# A minibinder against a Beutenbergiaceae ATP-binding protein

The starting design was a 67-residue, four-helix minibinder that lay across helices and loops of an ATP-binding protein from Beutenbergiaceae, or possibly one domain of it. Nothing was tested in the laboratory: all structures and effects on binding are predictions.

Target sequence: MSVVMMCGPSGSGKSTFARTLERDGAVRLSFDVALHERGLTPLTTPPDVMAEVDADLRTRLADLVAGGRDVVLDLTFSTRAMRAEWRALIRTTGVEPVTVYLEVPRPELERRLARRGGAGADDVALTPEQIREHLDTFEPPTADEGPLRIVRQEEPTH

Starting design: SFLARFARLSPEERRELARRYLRHVGPYQPILARVLLALADAGRLRGMTWAEFVDEFREYARREARR

Predicted structure:
């Protein structure tokens, strides 16, 4: 019985990695999927509606773990506080979660975000400064938070 | 609504709320927060829907991208 918390900034490949676990039998819980099912994107979702989506995902997690399913959480785990809150929740089910951190070199993250023209389904372009501001808010996980697996990606060599 | 609540807060409370409650928008969070704060300072949030706010944000982001 496992619960995986996907961790990494936008552009790190969290959903791609989570889908490999899903292919291997885990249930993937995703903010983007939950919003899409409601006809929403992250940008078009008011904070009150996001709180409803978050509550629903917490209920689904508890039900899945009680039903003996492996779960991968493809959510927002960008800060230590958010990870701690979810670890505490998951521990109430009797499961110790593992954080899987996708470590990507900063220049590569910047290139990926620049090529997107925006976050996901939106076509709003970000400036280099806006990309840097976003990446600066990410708090890399550390082992003192709980079980941690680091998956490293190398910067391309010239 | 979130916008109506936001409009009634002090400037310091607004900055804190924007930081905490807009994280779901990912890379847009810093820009969205700036637009939200600017609209509050201008007294323009009263009666504004989230959809209208997103339209303001999209227009702001388009102007920034053209600079």
């Amino acid at each position: 019985m496992s619960v995986v918390m996907m961790c990494g900034p936008s552009g790190s490949g969290k959903s791609t990695f989570a889908r490999t676990l899903e292919r291997d039998g885990a249930v993937r819980l995703s903010f983007d999927v939950a919003l899409h099912e409601r006809g929403l994107t992250p940008l078009t979702t008011p904070p009150d509606v996001m709180a409803e989506v978050d509550a629903d995902l917490r209920t689904r997690l508890a039900d899945l773990v009680a039903g003996g399913r492996d779960v991968v959480l493809d959510l927002t785990f960008s800060t230590r506080a958010m990870r701690a809150e979810w670890r505490a929740l998951i521990r109430t089910t009797g499961v110790e979660p593992v954080t899987v951190y996708l470590e990507v070199p900063r220049p590569e993250l910047e290139r990926r975000l620049a090529r997107r023209g925006g976050a996901g389904a939106d076509d709003v372009a970000l400036t280099p400064e806006q990309i840097r501001e976003h990446l600066d808010t990410f708090e890399p996980p550390t082992a003192d938070e709980g079980p941690l697996r680091i998956v490293r990606q190398e910067e391309p060599t010239h | 609504s979130f916008l109506a609540r936001f409009a009634r807060l002090s400037p310091e409370e607004r900055r804190e709320l924007a930081r905490r409650y807009l994280r779901h928008v990912g890379p847009y969070q810093p820009i969205l927060a700036r637009v939200l704060l600017a609209l509050a300072d201008a007294g323009r949030l009263r009666g504004m829907t989230w959809a209208e706010f997103v339209d303001e944000f999209r227009e702001y982001a388009r102007r920034e991208a053209r600079r």

Binder residues L32, V54 and F57 gathered around target L43, whose backbone accepted a hydrogen bond from binder W50. Binder P27 and Y28 lay against target L126, while binder R34 formed a salt bridge with target E133.

## The rim and the aromatic contacts

S1D/R23K/R58Q scored below the starting design. Binder positions 1 and 23 kept their contacts, but Q58 no longer grazed target T44 and D123. Losing positive charge beside the target's acidic D122 and D123 may have hurt, although that change was not tested alone.

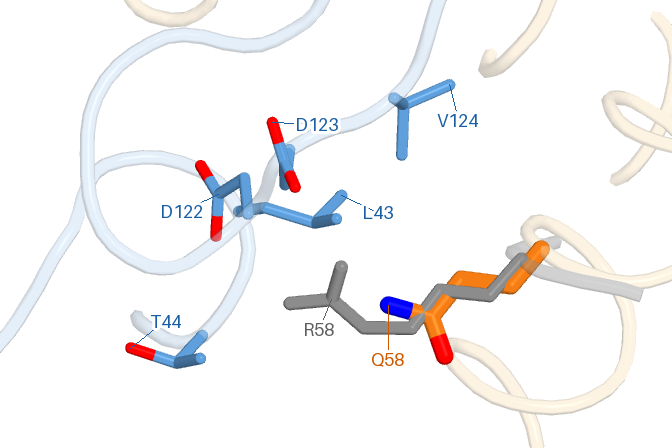
R58Q is shown with the old side chain in gray, the new one in orange, and target L43, T44 and D122 to V124 in blue. Dashes in these pictures mark polar contacts in a single prediction; only those that persist from model to model count as bonds in the text.

Y28H/W50Y was predicted to be strongly deleterious. Binder Y28 had covered target D122, V124 and L126, W50 had covered target T44 to P47, and both had hydrogen-bonded to the target backbone. Smaller rings might fail to fill these sites, but the mutant could not be placed reliably, so its contacts are unknown.

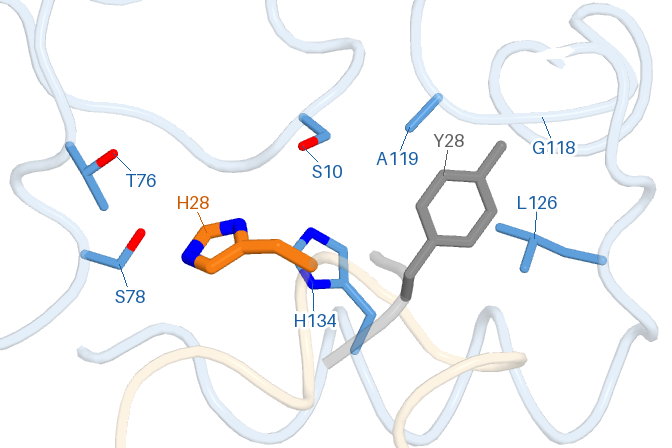
Y28H is laid onto the earlier design's pose, near target S10, T76, L126 and H134.

## The central loop and its flanking helices

With Y21V, predicted affinity rose, and this mutant became the working design. The tyrosine had only brushed target P47, whereas valine settled against it, suggesting a better nonpolar fit in this setting.

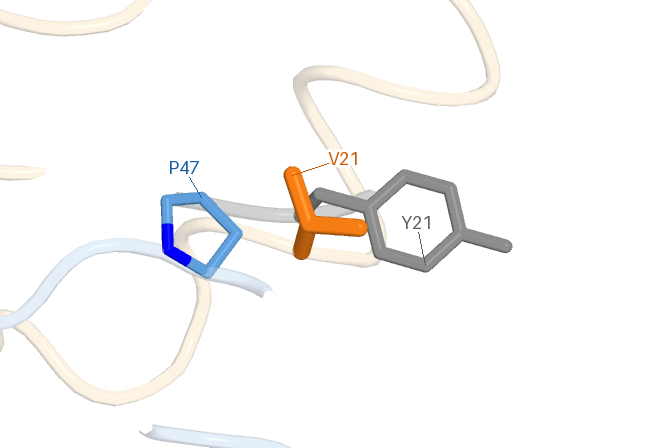
Y21V is shown beside target P47.

P27G/I31V was predicted to be neutral and was not kept. Glycine loosened the proline's contacts with target S10, L126 and H134, while valine still met target Q130. New contacts, from binder R23 to target E85 and binder Y28 to target L43, may have compensated.

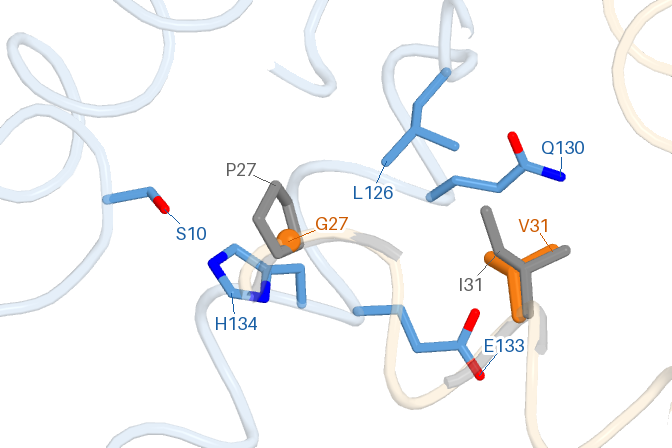
P27G and I31V appear with target S10, L126, Q130, E133 and H134.

V25Y/P27I/A61V was predicted to stabilize the complex and was carried forward. Binder Y25 kept the valine's contact with target P42, adding target M50 and a hydrogen bond to the backbone of target T45. Binder I27 extended to target L113, and V61 rested on target V124, which alanine had scarcely reached. Together the larger side chains probably filled spare room, outweighing the loss of binder Y28's hydrogen bond.

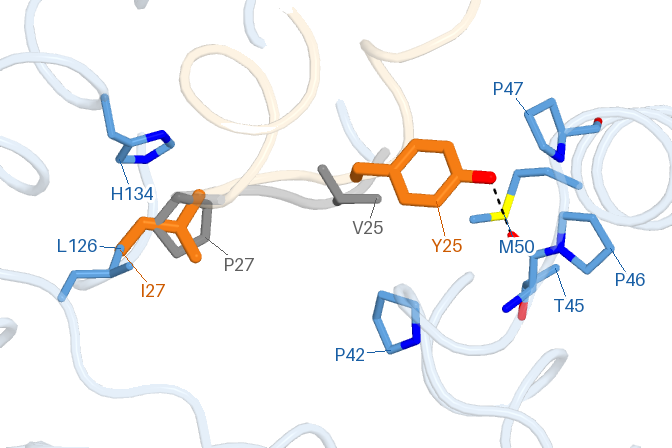
P27I and V25Y are shown among target P42, T45, M50, L126 and H134.

V21Y/I31V scored above the working design and replaced it. The restored tyrosine again only skimmed target P47, and binder V31 kept target Q130 but gave up L126. These thinner contacts do not explain the gain. It may have arisen nearby, where binder Y25 reached target P47, P30 met target H134, and R19 paired with target E133. Since valine had earlier been favored at position 21, either that preference depended on its neighbors or I31V outweighed the reversal.

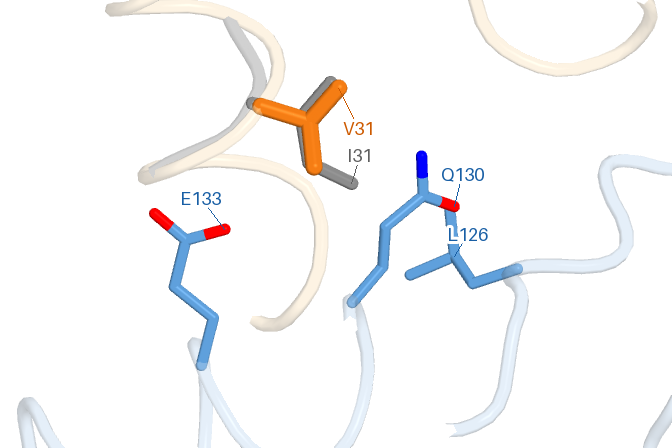
I31V is shown near target L126, Q130 and E133.

## The patch around target P47

F2L/L22A was less likely to bind, by the model. Leucine preserved the phenylalanine's contact with target P47, while alanine lost the faint one made by binder L22. Binder Y25 also left that proline, and the salt bridges from binder R5 to target D48 and R19 to target E133 disappeared. The smaller side chains may have supported this edge less well.

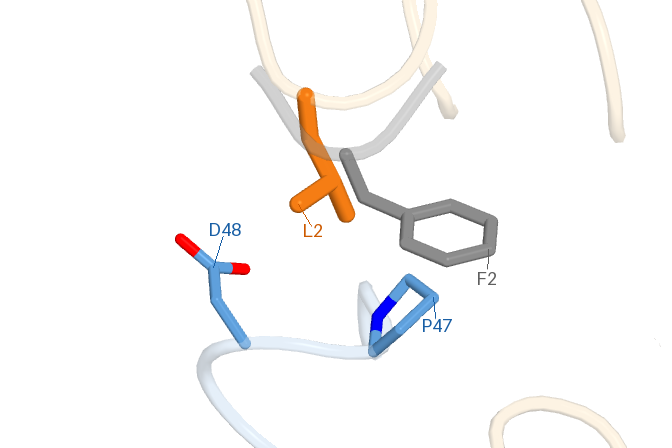
F2L appears beside target P47 and D48.

Predicted affinity fell sharply with F2Y/Y21W/L32F. Binder position 2 moved from target P47 to D48, W21 leaned on that proline, and F32 met target L43 as leucine had. The same salt bridges were lost as in the previous mutant. Crowding by the enlarged side chains is plausible, but the contacts do not single out a cause.

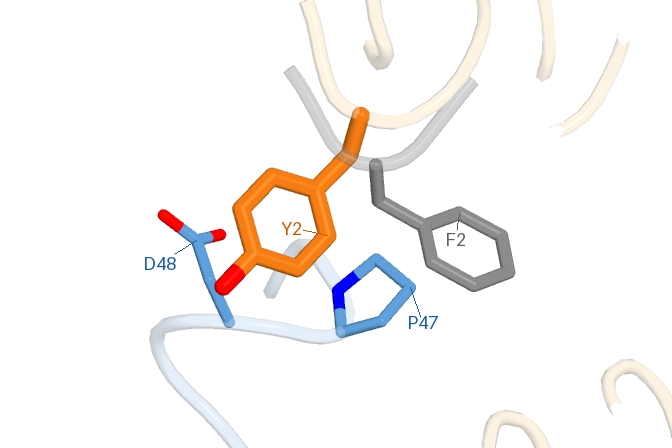
F2Y is shown with target P47 and D48.

## The surface around target L126 and E133

I27G/A65T was predicted to be deleterious. Glycine lost the isoleucine's contact with target L113 and only grazed L126 and H134, while binder T65 made glancing contact with target A125 and T127. Glycine had been tolerated in place of proline, alongside I31V, so the cost here may reflect the extra nonpolar surface that isoleucine had covered.

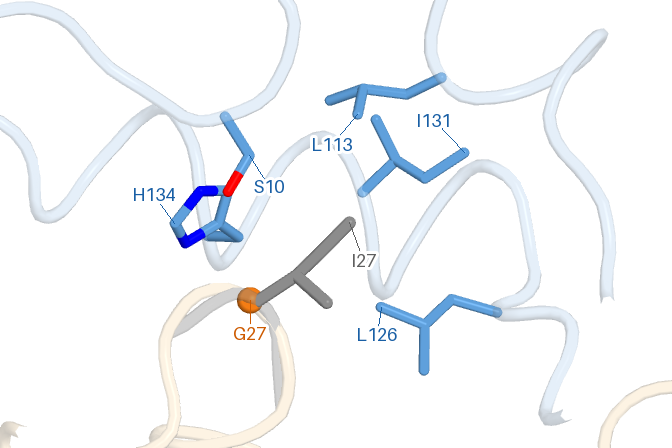
I27G is shown among target S10, L113, L126, I131 and H134.

R34Q/V61Y scored far below the working design. Glutamine gave up the salt bridge to target E133. Tyrosine added target A125 and Q130 to the valine's contacts, but binder Y28 came away from target L126. The lost charge, the bulky ring or both could be responsible; touching more of the target need not mean fitting it better.

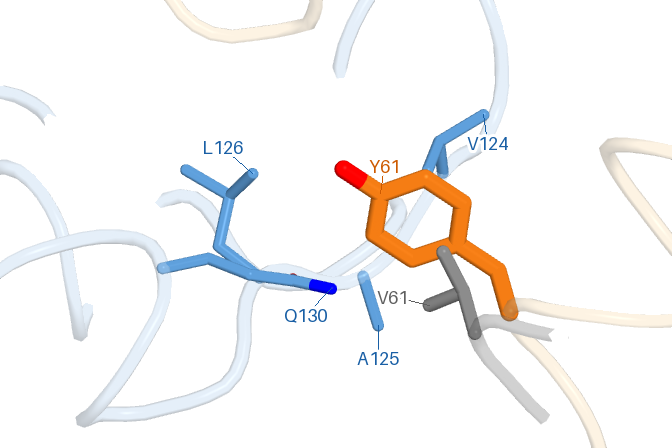
V61Y appears with target V124, A125, L126 and Q130.

## The charged periphery

R5M/R19K/R23K left predicted affinity about the same and was not adopted. Binder positions 5 and 19 lost their salt bridges to target D48 and E133, while K23 stayed on target M82 and gained a bridge to E85. Either the lost pairs were worth little, as is common for charges exposed to water, or the new one offset them.

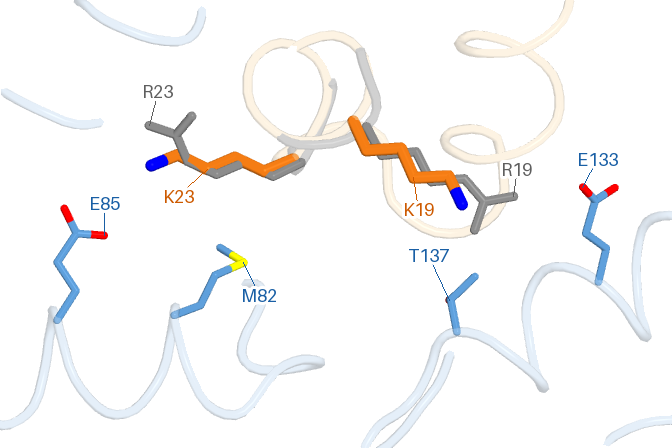
R23K and R19K are shown with target M82, E85, E133 and T137.

R5Y/H24M was predicted to destabilize the complex. Tyrosine lost the bridge to target D48, while methionine touched target F31, M50 and D54 just as histidine had. The preceding mutant had shed that bridge without net cost, so perhaps polar histidine suited the acidic D54 better, though the contacts do not settle this.

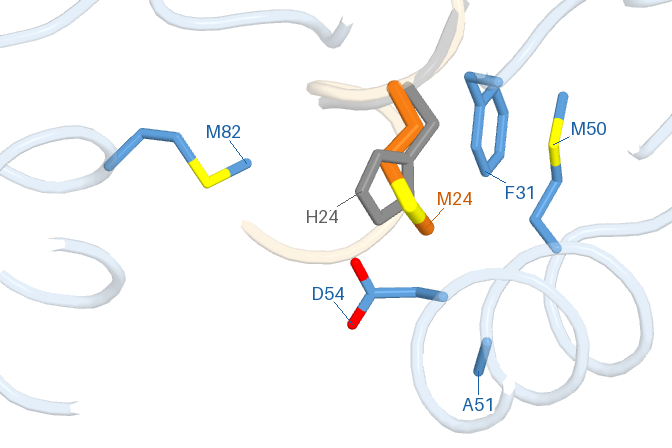
H24M is shown near target F31, M50, A51, D54 and M82.

## The target segment from L43 to P47

R23K/W50T was far less likely to bind, by the model. Tryptophan had spread across target T45, P46 and P47 and hydrogen-bonded to the L43 backbone; threonine merely brushed target T44 and P46. Binder K23 made the same contacts as in the neutral mutant that contained it, so losing the indole ring was the likelier cause.

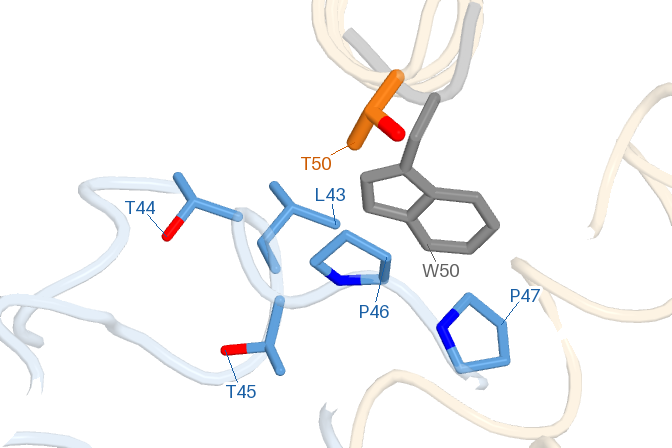
W50T appears beside target residues L43 to P47.

## Along the target from D122 to T137

A65K scored about level with the working design and was set aside. Where alanine had hardly reached target T127, lysine lay against it and hydrogen-bonded to the backbone of target A125. The cost of ordering and desolvating a flexible, charged side chain may have canceled the benefit.

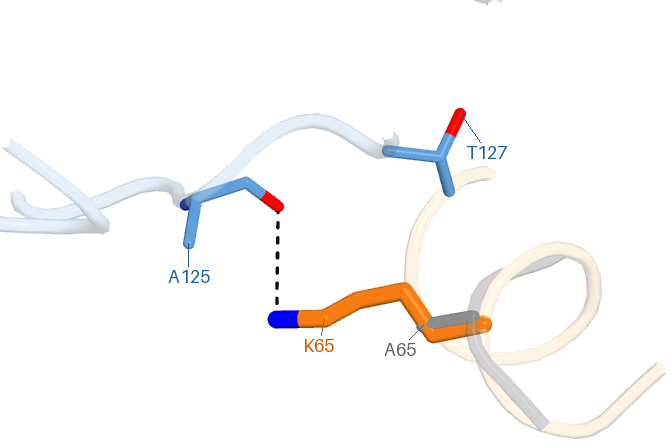
A65K is shown with target A125 and T127.

For R23A/R34Q/E64D, predicted affinity fell steeply. Alanine lost most of the arginine's contact with target M82, binder Q34 reduced the salt bridge with target E133 to a hydrogen bond, and binder D64 gained a hydrogen bond to target Q130. Both mutants containing R34Q fared very poorly, suggesting that this charge mattered, although neither isolated it.

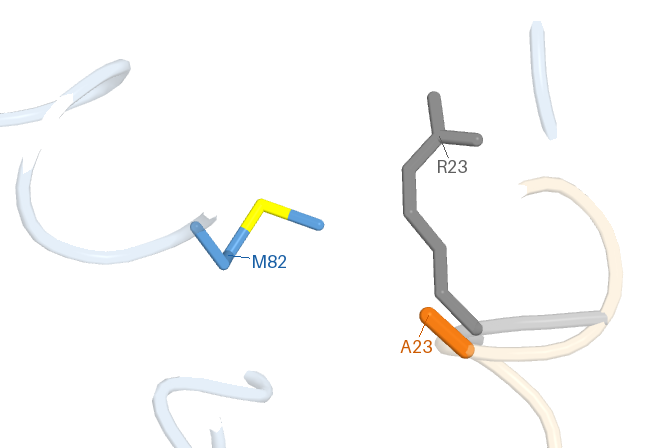
R23A is shown beside target M82.

Y28N/Q29N was predicted to destabilize the complex greatly. Binder Y28 had nestled among target L43, D122, V124 and L126; asparagine instead hydrogen-bonded to target H134 and T137, and the binder shifted on the target. Position 29 remained marginal, trading a light touch on target T137 for one on H134. The new polar contacts apparently could not replace a ring in a largely nonpolar site.

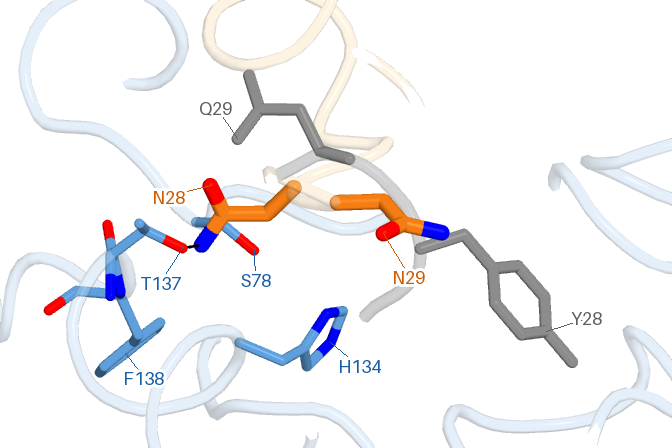
Y28N and Q29N are shown near target S78, H134, T137 and F138, with the old binder laid onto the new pose.

## The interface as a whole

The best design was the one produced by V21Y/I31V. It differed from the start by V25Y/P27I/I31V/A61V, scored far above it, and had a confidently predicted interface.

Final design: SFLARFARLSPEERRELARRYLRHYGIYQPVLARVLLALADAGRLRGMTWAEFVDEFREYVRREARR

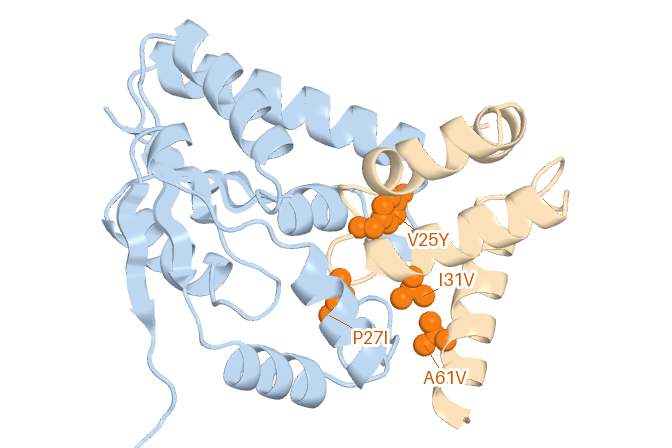
The final complex is shown with the target in pale blue, the binder in pale orange, and side chains that differ from the start as orange spheres.

The predictions favor a binder with large aromatic anchors: W50 along target L43 to P47, and Y28 between target L43 and the loop bearing V124 and L126. Nonpolar binder residues L32, V54 and F57 surround target L43. As a group, they also favor tyrosine at binder position 25 to reach target M50 and the T45 backbone, with branched nonpolar side chains at 27, 31 and 61. Binder position 34 appears to need a positive charge facing target E133, and histidine at 24 and arginine at 58 seem worth keeping near the target's aspartates.

The predictions argue against shrinking the anchors, stripping I27 to glycine or neutralizing R34, and more tentatively against bulky rings at binder positions 32 and 61. The charges at binder positions 5 and 19 look replaceable, and extra contacts at 65 brought no predicted gain.